User: Which surface of the target does this minibinder cover? The target is an HNH nuclease domain-containing protein from Gammaproteobacteria, possibly just one domain of it.

Target sequence: MKITNEQIQETYIQGKRVHSNEISLKEASNIIAEATGMKEGSAHVYVNTFIKIMLGTGYKRTINSYGVDYYLKNIKKDFDIEILLTAIASIKKHLEYYEGVGKSSQPKIHNILKKYTQEMALSPIFNEISNNLRSQTLLSSLDSSETRKSRLKVAVKKPQELEVITKVYIRNPDVVAETLNRANGICEKCNHPAPFKRAKDNTPYLEVHHKIHLANGGYDTIENTLALCPNCHRELHYGSENT

Starting binder: RRYEYQSPGLRMVGEETITRDDDGNVVVTIPFELTRNDDPNPANAVPFKFIITYDKDDGSETRALEF

Computed backbone of the complex, before any changes:
Amino acid sequence: MKITNEQIQETYIQGKRVHSNEISLKEASNIIAEATGMKEGSAHVYVNTFIKIMLGTGYKRTINSYGVDYYLKNIKKDFDIEILLTAIASIKKHLEYYEGVGKSSQPKIHNILKKYTQEMALSPIFNEISNNLRSQTLLSSLDSSETRKSRLKVAVKKPQELEVITKVYIRNPDVVAETLNRANGICEKCNHPAPFKRAKDNTPYLEVHHKIHLANGGYDTIENTLALCPNCHRELHYGSENT
Amino acid sequence: RRYEYQSPGLRMVGEETITRDDDGNVVVTIPFELTRNDDPNPANAVPFKFIITYDKDDGSETRALEF
Repeated sequence: MKITNEQIQETYIQGKRVHSNEISLKEASNIIAEATGMKEGSAHVYVNTFIKIMLGTGYKRTINSYGVDYYLKNIKKDFDIEILLTAIASIKKHLEYYEGVGKSSQPKIHNILKKYTQEMALSPIFNEISNNLRSQTLLSSLDSSETRKSRLKVAVKKPQELEVITKVYIRNPDVVAETLNRANGICEKCNHPAPFKRAKDNTPYLEVHHKIHLANGGYDTIENTLALCPNCHRELHYGSENT
Repeated sequence: RRYEYQSPGLRMVGEETITRDDDGNVVVTIPFELTRNDDPNPANAVPFKFIITYDKDDGSETRALEF
């Protein structure tokens, strides 16, 4: 008797409950069998496989390609990118095991993984990583001018917009204001006047930098700040002396 | 609430490398580890590579994750 798509869908629902320690694997297998008519042994295999997928561990028993796709689709929807990456790693381990023991390839599962890994490689987090890598300009500079100009002929002239989910720290405006007041228009690293004034209010342009970054546990206090000109601020972050 | 306590435990575990494949494309390979919030043990980290390939002729970018 063929395992139905509806039976597999129930293994996902109950598998999540096993993963969260709400019910046991045996309880889940019984619930699935009673609700859908799935053989209890088959339900056990599917739920156990789902648990291993969620944990990033390899598994030996093959589940059908619909099941793999259904699990990945719903993990993507119900969880986050780290769980989805973990799930893909588990299925990769399964494919390596399956092919390593002399069994035939599983081309449908390979194609499913390709779909999800290609989609993930284009996600905002990997877009941000690609865009923030210093090597992109270096990579371009290693090509000939002829090659660069060839790429430019077909390049999109207007930039694309990208929405990125990122963590931000809310700055205390009193810390910012007092840091700028303390500096009185003079960069606190190089001791030169701010290079220009803000258009909106004609005040000296300095940037407030946290000595210990907020992301690294630094406090948002005037003792933990410097008012810097753009050159000093960029040198601090990107200069050769910041190794 | 589950989004509030999750952070992507994605960490570069070395330097990016830049190579050329047999067709002359430029390949940037970035090694990562994923450390899960619910299992921070480094022995259980999930390694993978983020691979960016630049076509030698038109410069188009393709991306892949390799586990």

Model: The binder's strands lie across a largely helical surface, including the target's Glu82 to Lys92 and Met120 to Leu139. All structures and outcomes here are computed predictions, not measurements. Residues numbered above 67 are the target's, and lower ones are the binder's unless stated otherwise.

User: What does Phe50→Tyr/Glu61→Gln/Leu65→Arg do?

Model: The modelled interface deteriorates sharply. In the parent sequence, the best design so far, Phe50 and Leu65 flank Phe126, and Glu61 hydrogen-bonds to Ser130. The mutant has no reliable placement. Polar groups may suit this hydrophobic patch poorly, but no single replacement can be blamed.

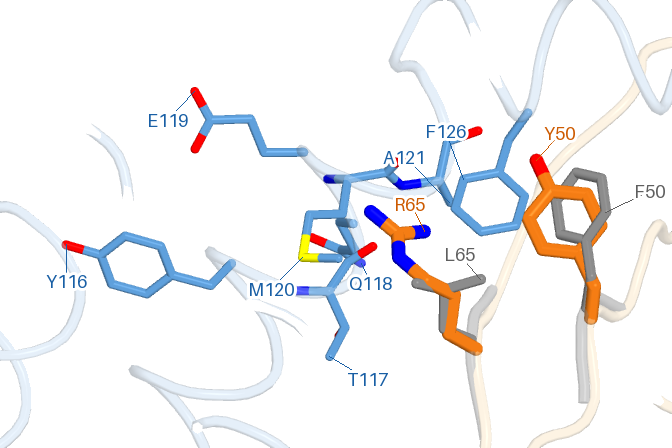
Leu65→Arg/Phe50→Tyr overlaid on the parent's pose near Met120, Ala121 and Phe126, with old side chains gray, new ones orange and target residues blue. In every panel, a dashed line is a polar contact in that particular model; a bond that most other predictions lack is treated as absent in the text.

User: And Asp57→Leu/Arg63→Ala/Leu65→Lys?

Model: Again the modelled interface deteriorates greatly, and the binder's position becomes uncertain. Loop residue Asp57 has no lasting contact to lose. However, alanine cannot make Arg63's hydrogen bonds to Asn127 and the Ala121 backbone, and lysine brings charge to Leu65's nonpolar site.

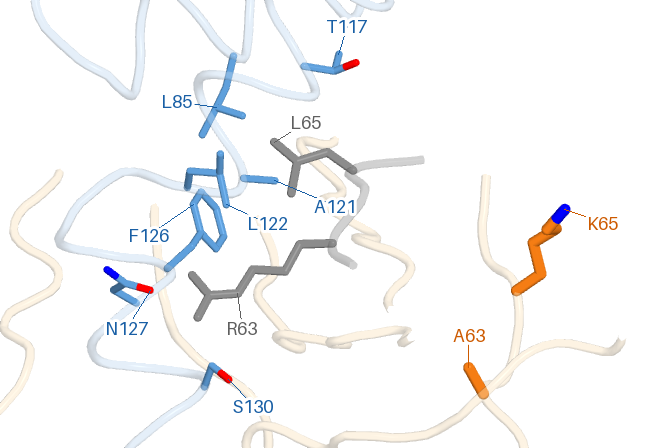
Arg63→Ala/Leu65→Lys overlaid on the parent's pose near Ala121, Phe126 and Asn127.

User: How does Leu34→Ile/Lys56→Val/Arg63→Gln fare?

Model: It brings a large deterioration in the modelled interface, with no dependable pose. The parent's Leu34 rests against Glu82 and Leu85, while Lys56 makes no regular contact. Glutamine may be too short to bond as Arg63 does, though isoleucine's different branching could also matter.

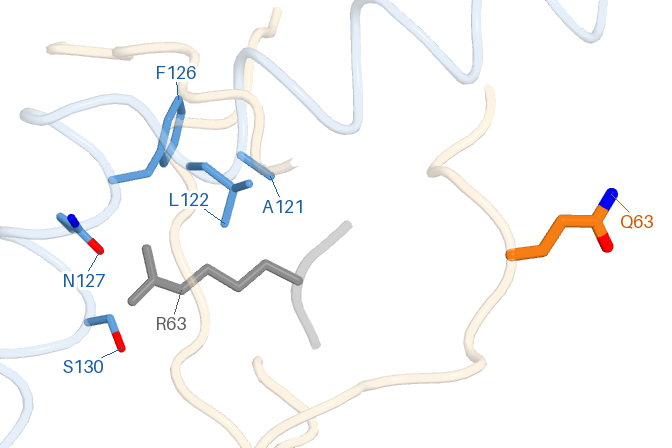
Arg63→Gln overlaid on the parent's pose near Ala121 and Asn127.

User: What about Leu65→Ala alone?

Model: The modelled interface deteriorates severely. Leu65, on the last strand, nestles against Met120, Ala121 and Phe126, whereas the mutant finds no convincing placement. A methyl group is probably too small to cover this patch.

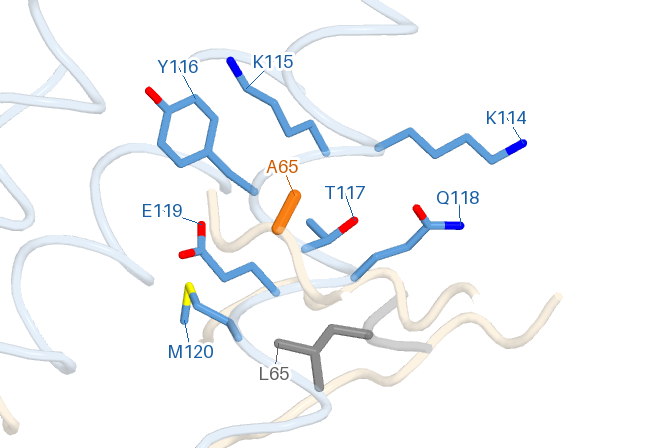
Leu65→Ala overlaid on the parent's pose near Thr117 and Met120.

User: What happens with Leu10→Tyr?

Model: The modelled interface improves, and this becomes the parent sequence. Leu10, on the second strand, touches Ile125, but tyrosine lies against Glu82 instead. Tyr5 and Met12 take up Ile125 and Tyr3 meets Ile129, although Ile30 loses Leu133 and Phe50 loses Ser130. The larger ring may help seat this edge of the sheet.

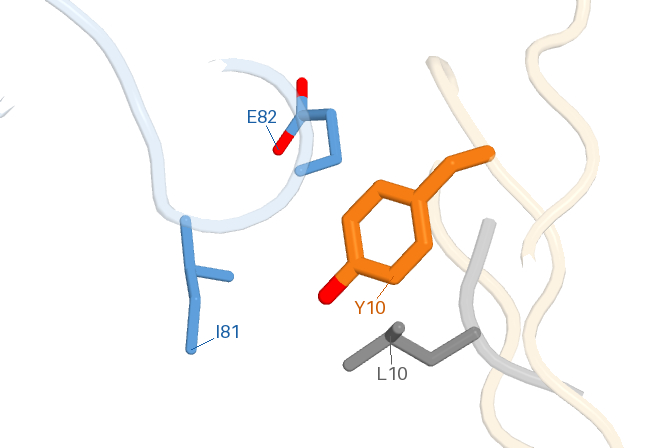
Leu10→Tyr near Ile81 and Glu82, with the old binder overlaid on the new pose.

User: And Tyr5→Phe/Ile30→Val/Glu33→Thr?

Model: The modelled interface improves greatly, so all three carry forward. The pose shifts: Phe5 keeps Ile125 but leaves Ile129, which Val30 now meets more fully than Ile30 does. Position 33 has no stable contact either way, and Arg1 gains a salt bridge to Glu128. Closer hydrophobic packing is a plausible cause, but the credit cannot be divided.

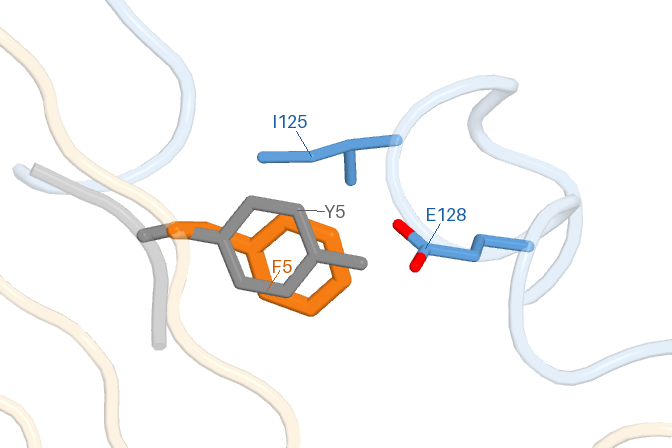
Tyr5→Phe near Ile125 and Glu128, with the old binder overlaid on the new pose.

User: What does Pro31→Asp do?

Model: The modelled interface is essentially unchanged, and the parent stays. Neither residue engages the target from this third-strand position, which probably explains the tolerance. Elsewhere, Ile18 loses Leu138.

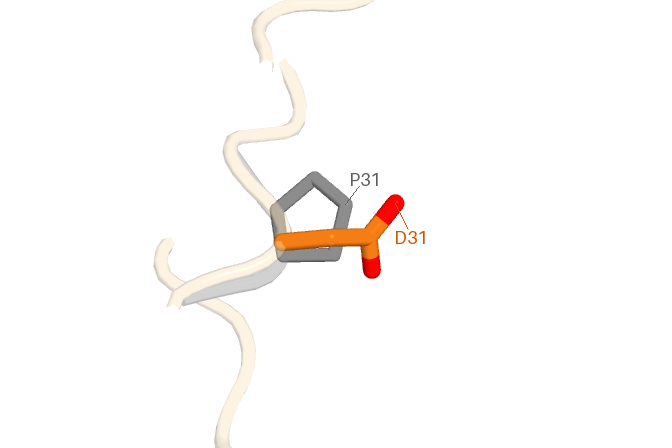
Pro31→Asp, with no target residue near enough to draw.

User: And Arg1→Tyr/Gly9→Thr/Pro31→Asp together?

Model: The modelled interface improves, giving a new parent sequence. Position 1 trades its Glu128 salt bridge for a ring against Arg134. In a loop, Thr9 hydrogen-bonds to Glu82, where glycine offers no side chain. Asp31 still makes no contact and is neutral alone, so the gain probably comes from one or both of the others.

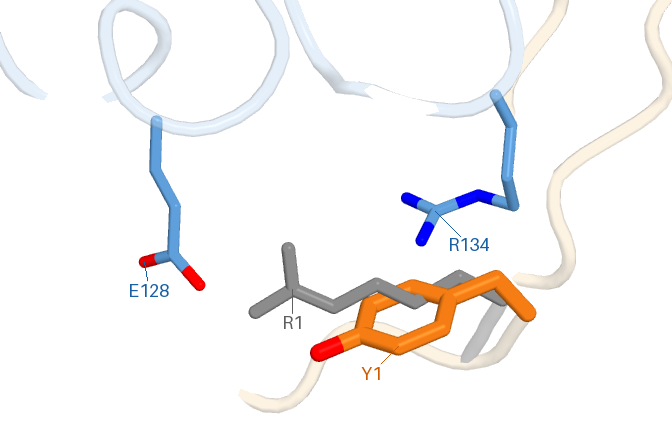
Arg1→Tyr near Glu128 and Arg134.

User: How about Arg63→Ser?

Model: The modelled interface deteriorates steeply. Arg63 lies along Ala121 and Leu122, bonding to the Ala121 backbone and Asn127. Serine only grazes the first two and makes neither bond, and new contacts around Leu138 and Leu139 do not compensate. Arginine's reach and hydrogen-bond donors both seem important.

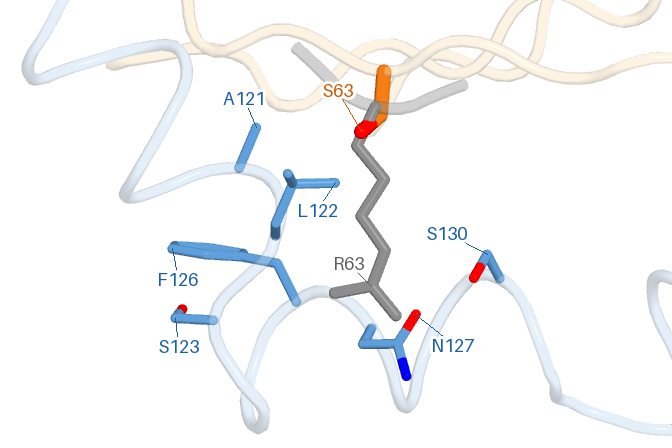
Arg63→Ser near Ala121, Leu122 and Asn127.

User: What comes of Leu65→Val?

Model: The modelled interface holds about level, and the parent is retained. Valine loses Phe126 but keeps Met120 and Ala121. Compared with alanine in the earlier background, it apparently supplies enough hydrophobic bulk.

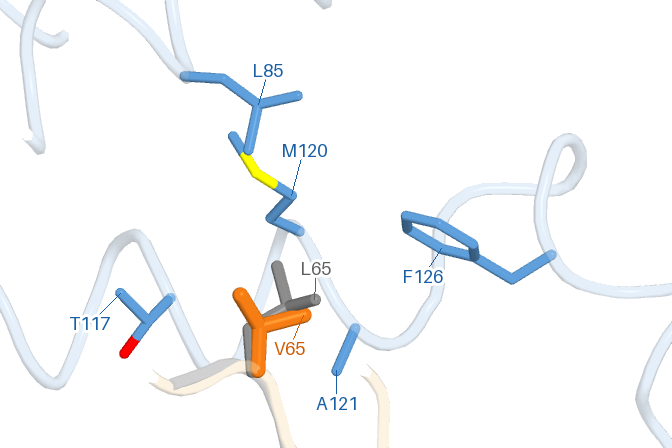
Leu65→Val near Met120, Ala121 and Phe126.

User: And Val26→Leu/Arg36→Pro/Phe67→Trp?

Model: This mutant's modelled interface deteriorates. Leu26 still touches Leu138 and Leu139, and terminal Trp67 keeps phenylalanine's contacts while adding a hydrogen bond to Thr117. Pro36 meets the target's Gly56 but gives up Glu82, Thr86 and arginine's bond to the backbone of the target's Met54. Thr9's bond also goes. Proline is a plausible culprit, though it is not tested alone.

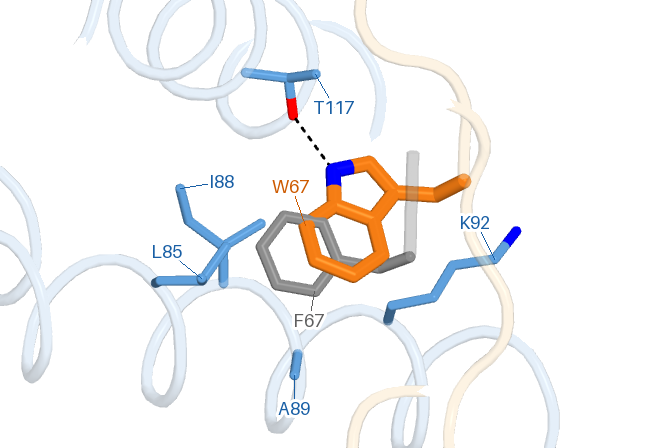
Phe67→Trp near Leu85, Ile88, Ala89, Lys92 and Thr117.

User: What about Arg36→His/Phe50→Trp/Arg63→Tyr?

Model: The deterioration in the modelled interface is large. His36 bonds to Thr86 instead of the target's Met54. Trp50 keeps phenylalanine's contacts and bonds to the Ala121 backbone, while Tyr63 stays against Ala121 and Leu122 without arginine's hydrogen bonds. That loss echoes the serine mutant, although the other replacements may contribute.

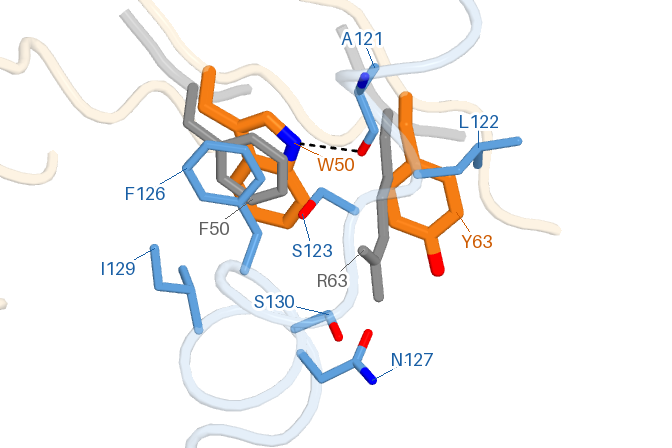
Arg63→Tyr/Phe50→Trp near Ala121, Phe126 and Asn127.

User: How does Tyr1→Arg/Tyr3→Trp/Val26→Thr turn out?

Model: The modelled interface deteriorates. Arg1 puts positive charge beside Arg134, where tyrosine sits in the parent. Trp3 keeps Glu128 and Ile129 but lacks Tyr3's hydrogen bonds to Asn132 and Arg134. The more polar Thr26 retains Leu139 and loses Leu138. Each could carry a cost.

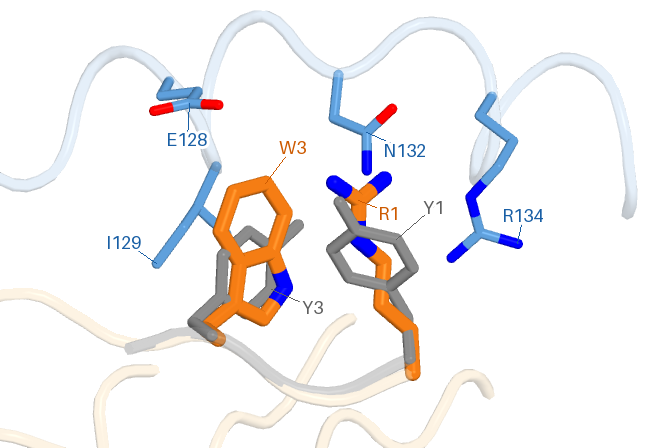
Tyr3→Trp/Tyr1→Arg near Glu128, Asn132 and Arg134, with the old binder overlaid on the new pose.

User: And Met12→Ile/Val30→Ile/Phe50→Ile?

Model: Here the modelled interface deteriorates substantially. Ile12 only brushes Leu85, which methionine covers, while Ile30 still meets Ile129. Ile50 keeps Phe126 but loses Ala121 and Ile129. All three remain hydrophobic, suggesting that shape and reach matter too.

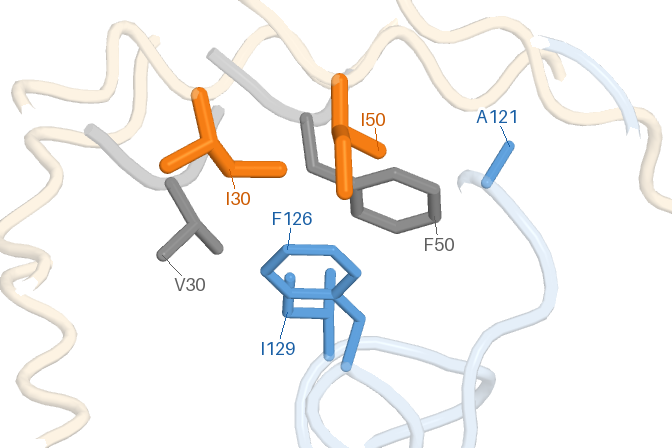
Phe50→Ile/Val30→Ile near Ala121, Phe126 and Ile129.

User: What does Ile18→Val/Arg20→Asp/Val26→Ala do?

Model: With these, the modelled interface deteriorates. Val18 loses Arg134 and scarcely reaches Ser135, Asp20 gives up Leu142, and Ala26 leaves Leu138 and only skims Leu139. The shorter side chains probably leave this helix poorly covered.

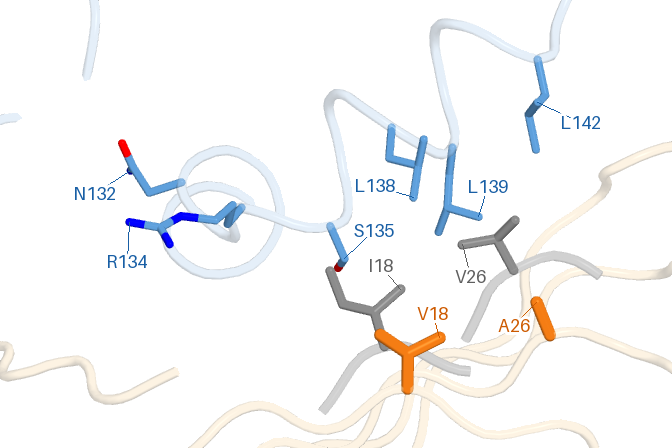
Ile18→Val/Val26→Ala near Ser135, Leu138 and Leu139.

User: And Tyr1→Arg/Tyr3→Arg/Met12→Leu?

Model: The modelled interface deteriorates relative to the parent. Arg1 loses contact with Arg134, and Arg3 touches Leu133 in place of tyrosine's packing and hydrogen bonds. Leu12 leaves Leu85 and only grazes Ile129, while Phe5 and Tyr10 both lose Ile125. Added positive charge near Arg134 may help unsettle this edge.

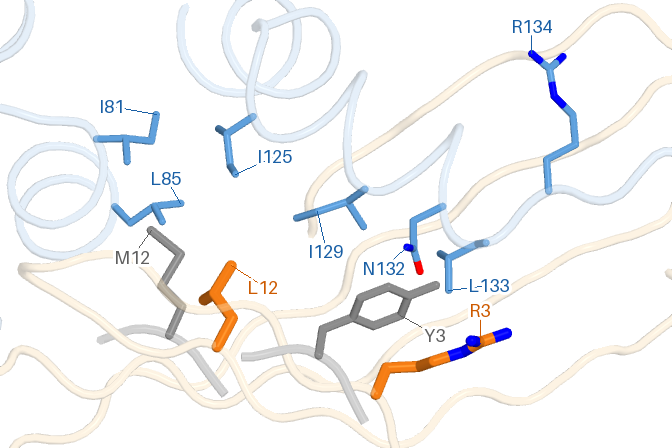
Tyr3→Arg/Met12→Leu near Leu85, Leu133 and Arg134, with the old binder overlaid on the new pose.

User: Which design is best overall?

Model: The one carrying Arg1→Tyr/Tyr5→Phe/Gly9→Thr/Leu10→Tyr/Ile30→Val/Pro31→Asp/Glu33→Thr. Its interface is confidently predicted and greatly improved over the start.

Final binder: YRYEFQSPTYRMVGEETITRDDDGNVVVTVDFTLTRNDDPNPANAVPFKFIITYDKDDGSETRALEF

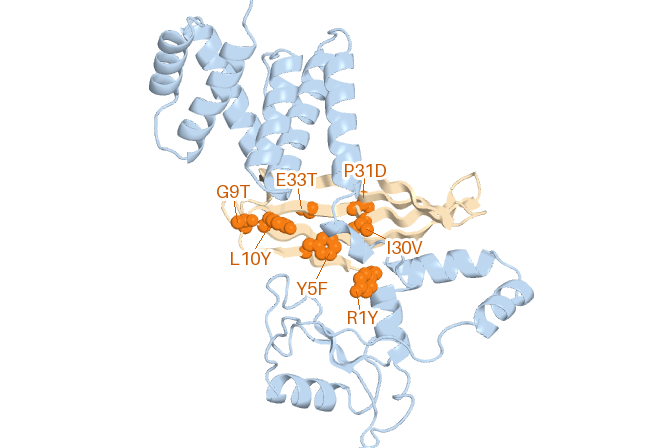
The whole final complex, with the target pale blue, the binder pale orange and side chains that differ from the start as orange spheres.

User: What does this target want from a binder?

Model: The predictions favor hydrophobic cover over Leu85, Ala121, Ile125, Phe126 and Ile129, supplied by Phe5, Met12, Val30, Phe32, Leu34, Phe48, Phe50, Leu65 and Phe67. Single replacements give the firmest lessons: arginine at 63 for Asn127 and the Ala121 backbone, leucine or valine at 65, and tyrosine at 10 beside Glu82. Position 31 accepts proline or aspartate.

Grouped replacements suggest, less certainly, tyrosines at 1 and 3 near Arg134, threonine at 9 for Glu82, arginine at 36 for the backbone of the target's Met54, and enough bulk at 18, 20 and 26 to cover Ser135 through Leu142.

The predictions disfavor serine at 63 and alanine at 65. They also hint at avoiding other substitutes for Arg63, charge at 65, isoleucine at 50, proline at 36 and positive charge beside Arg134.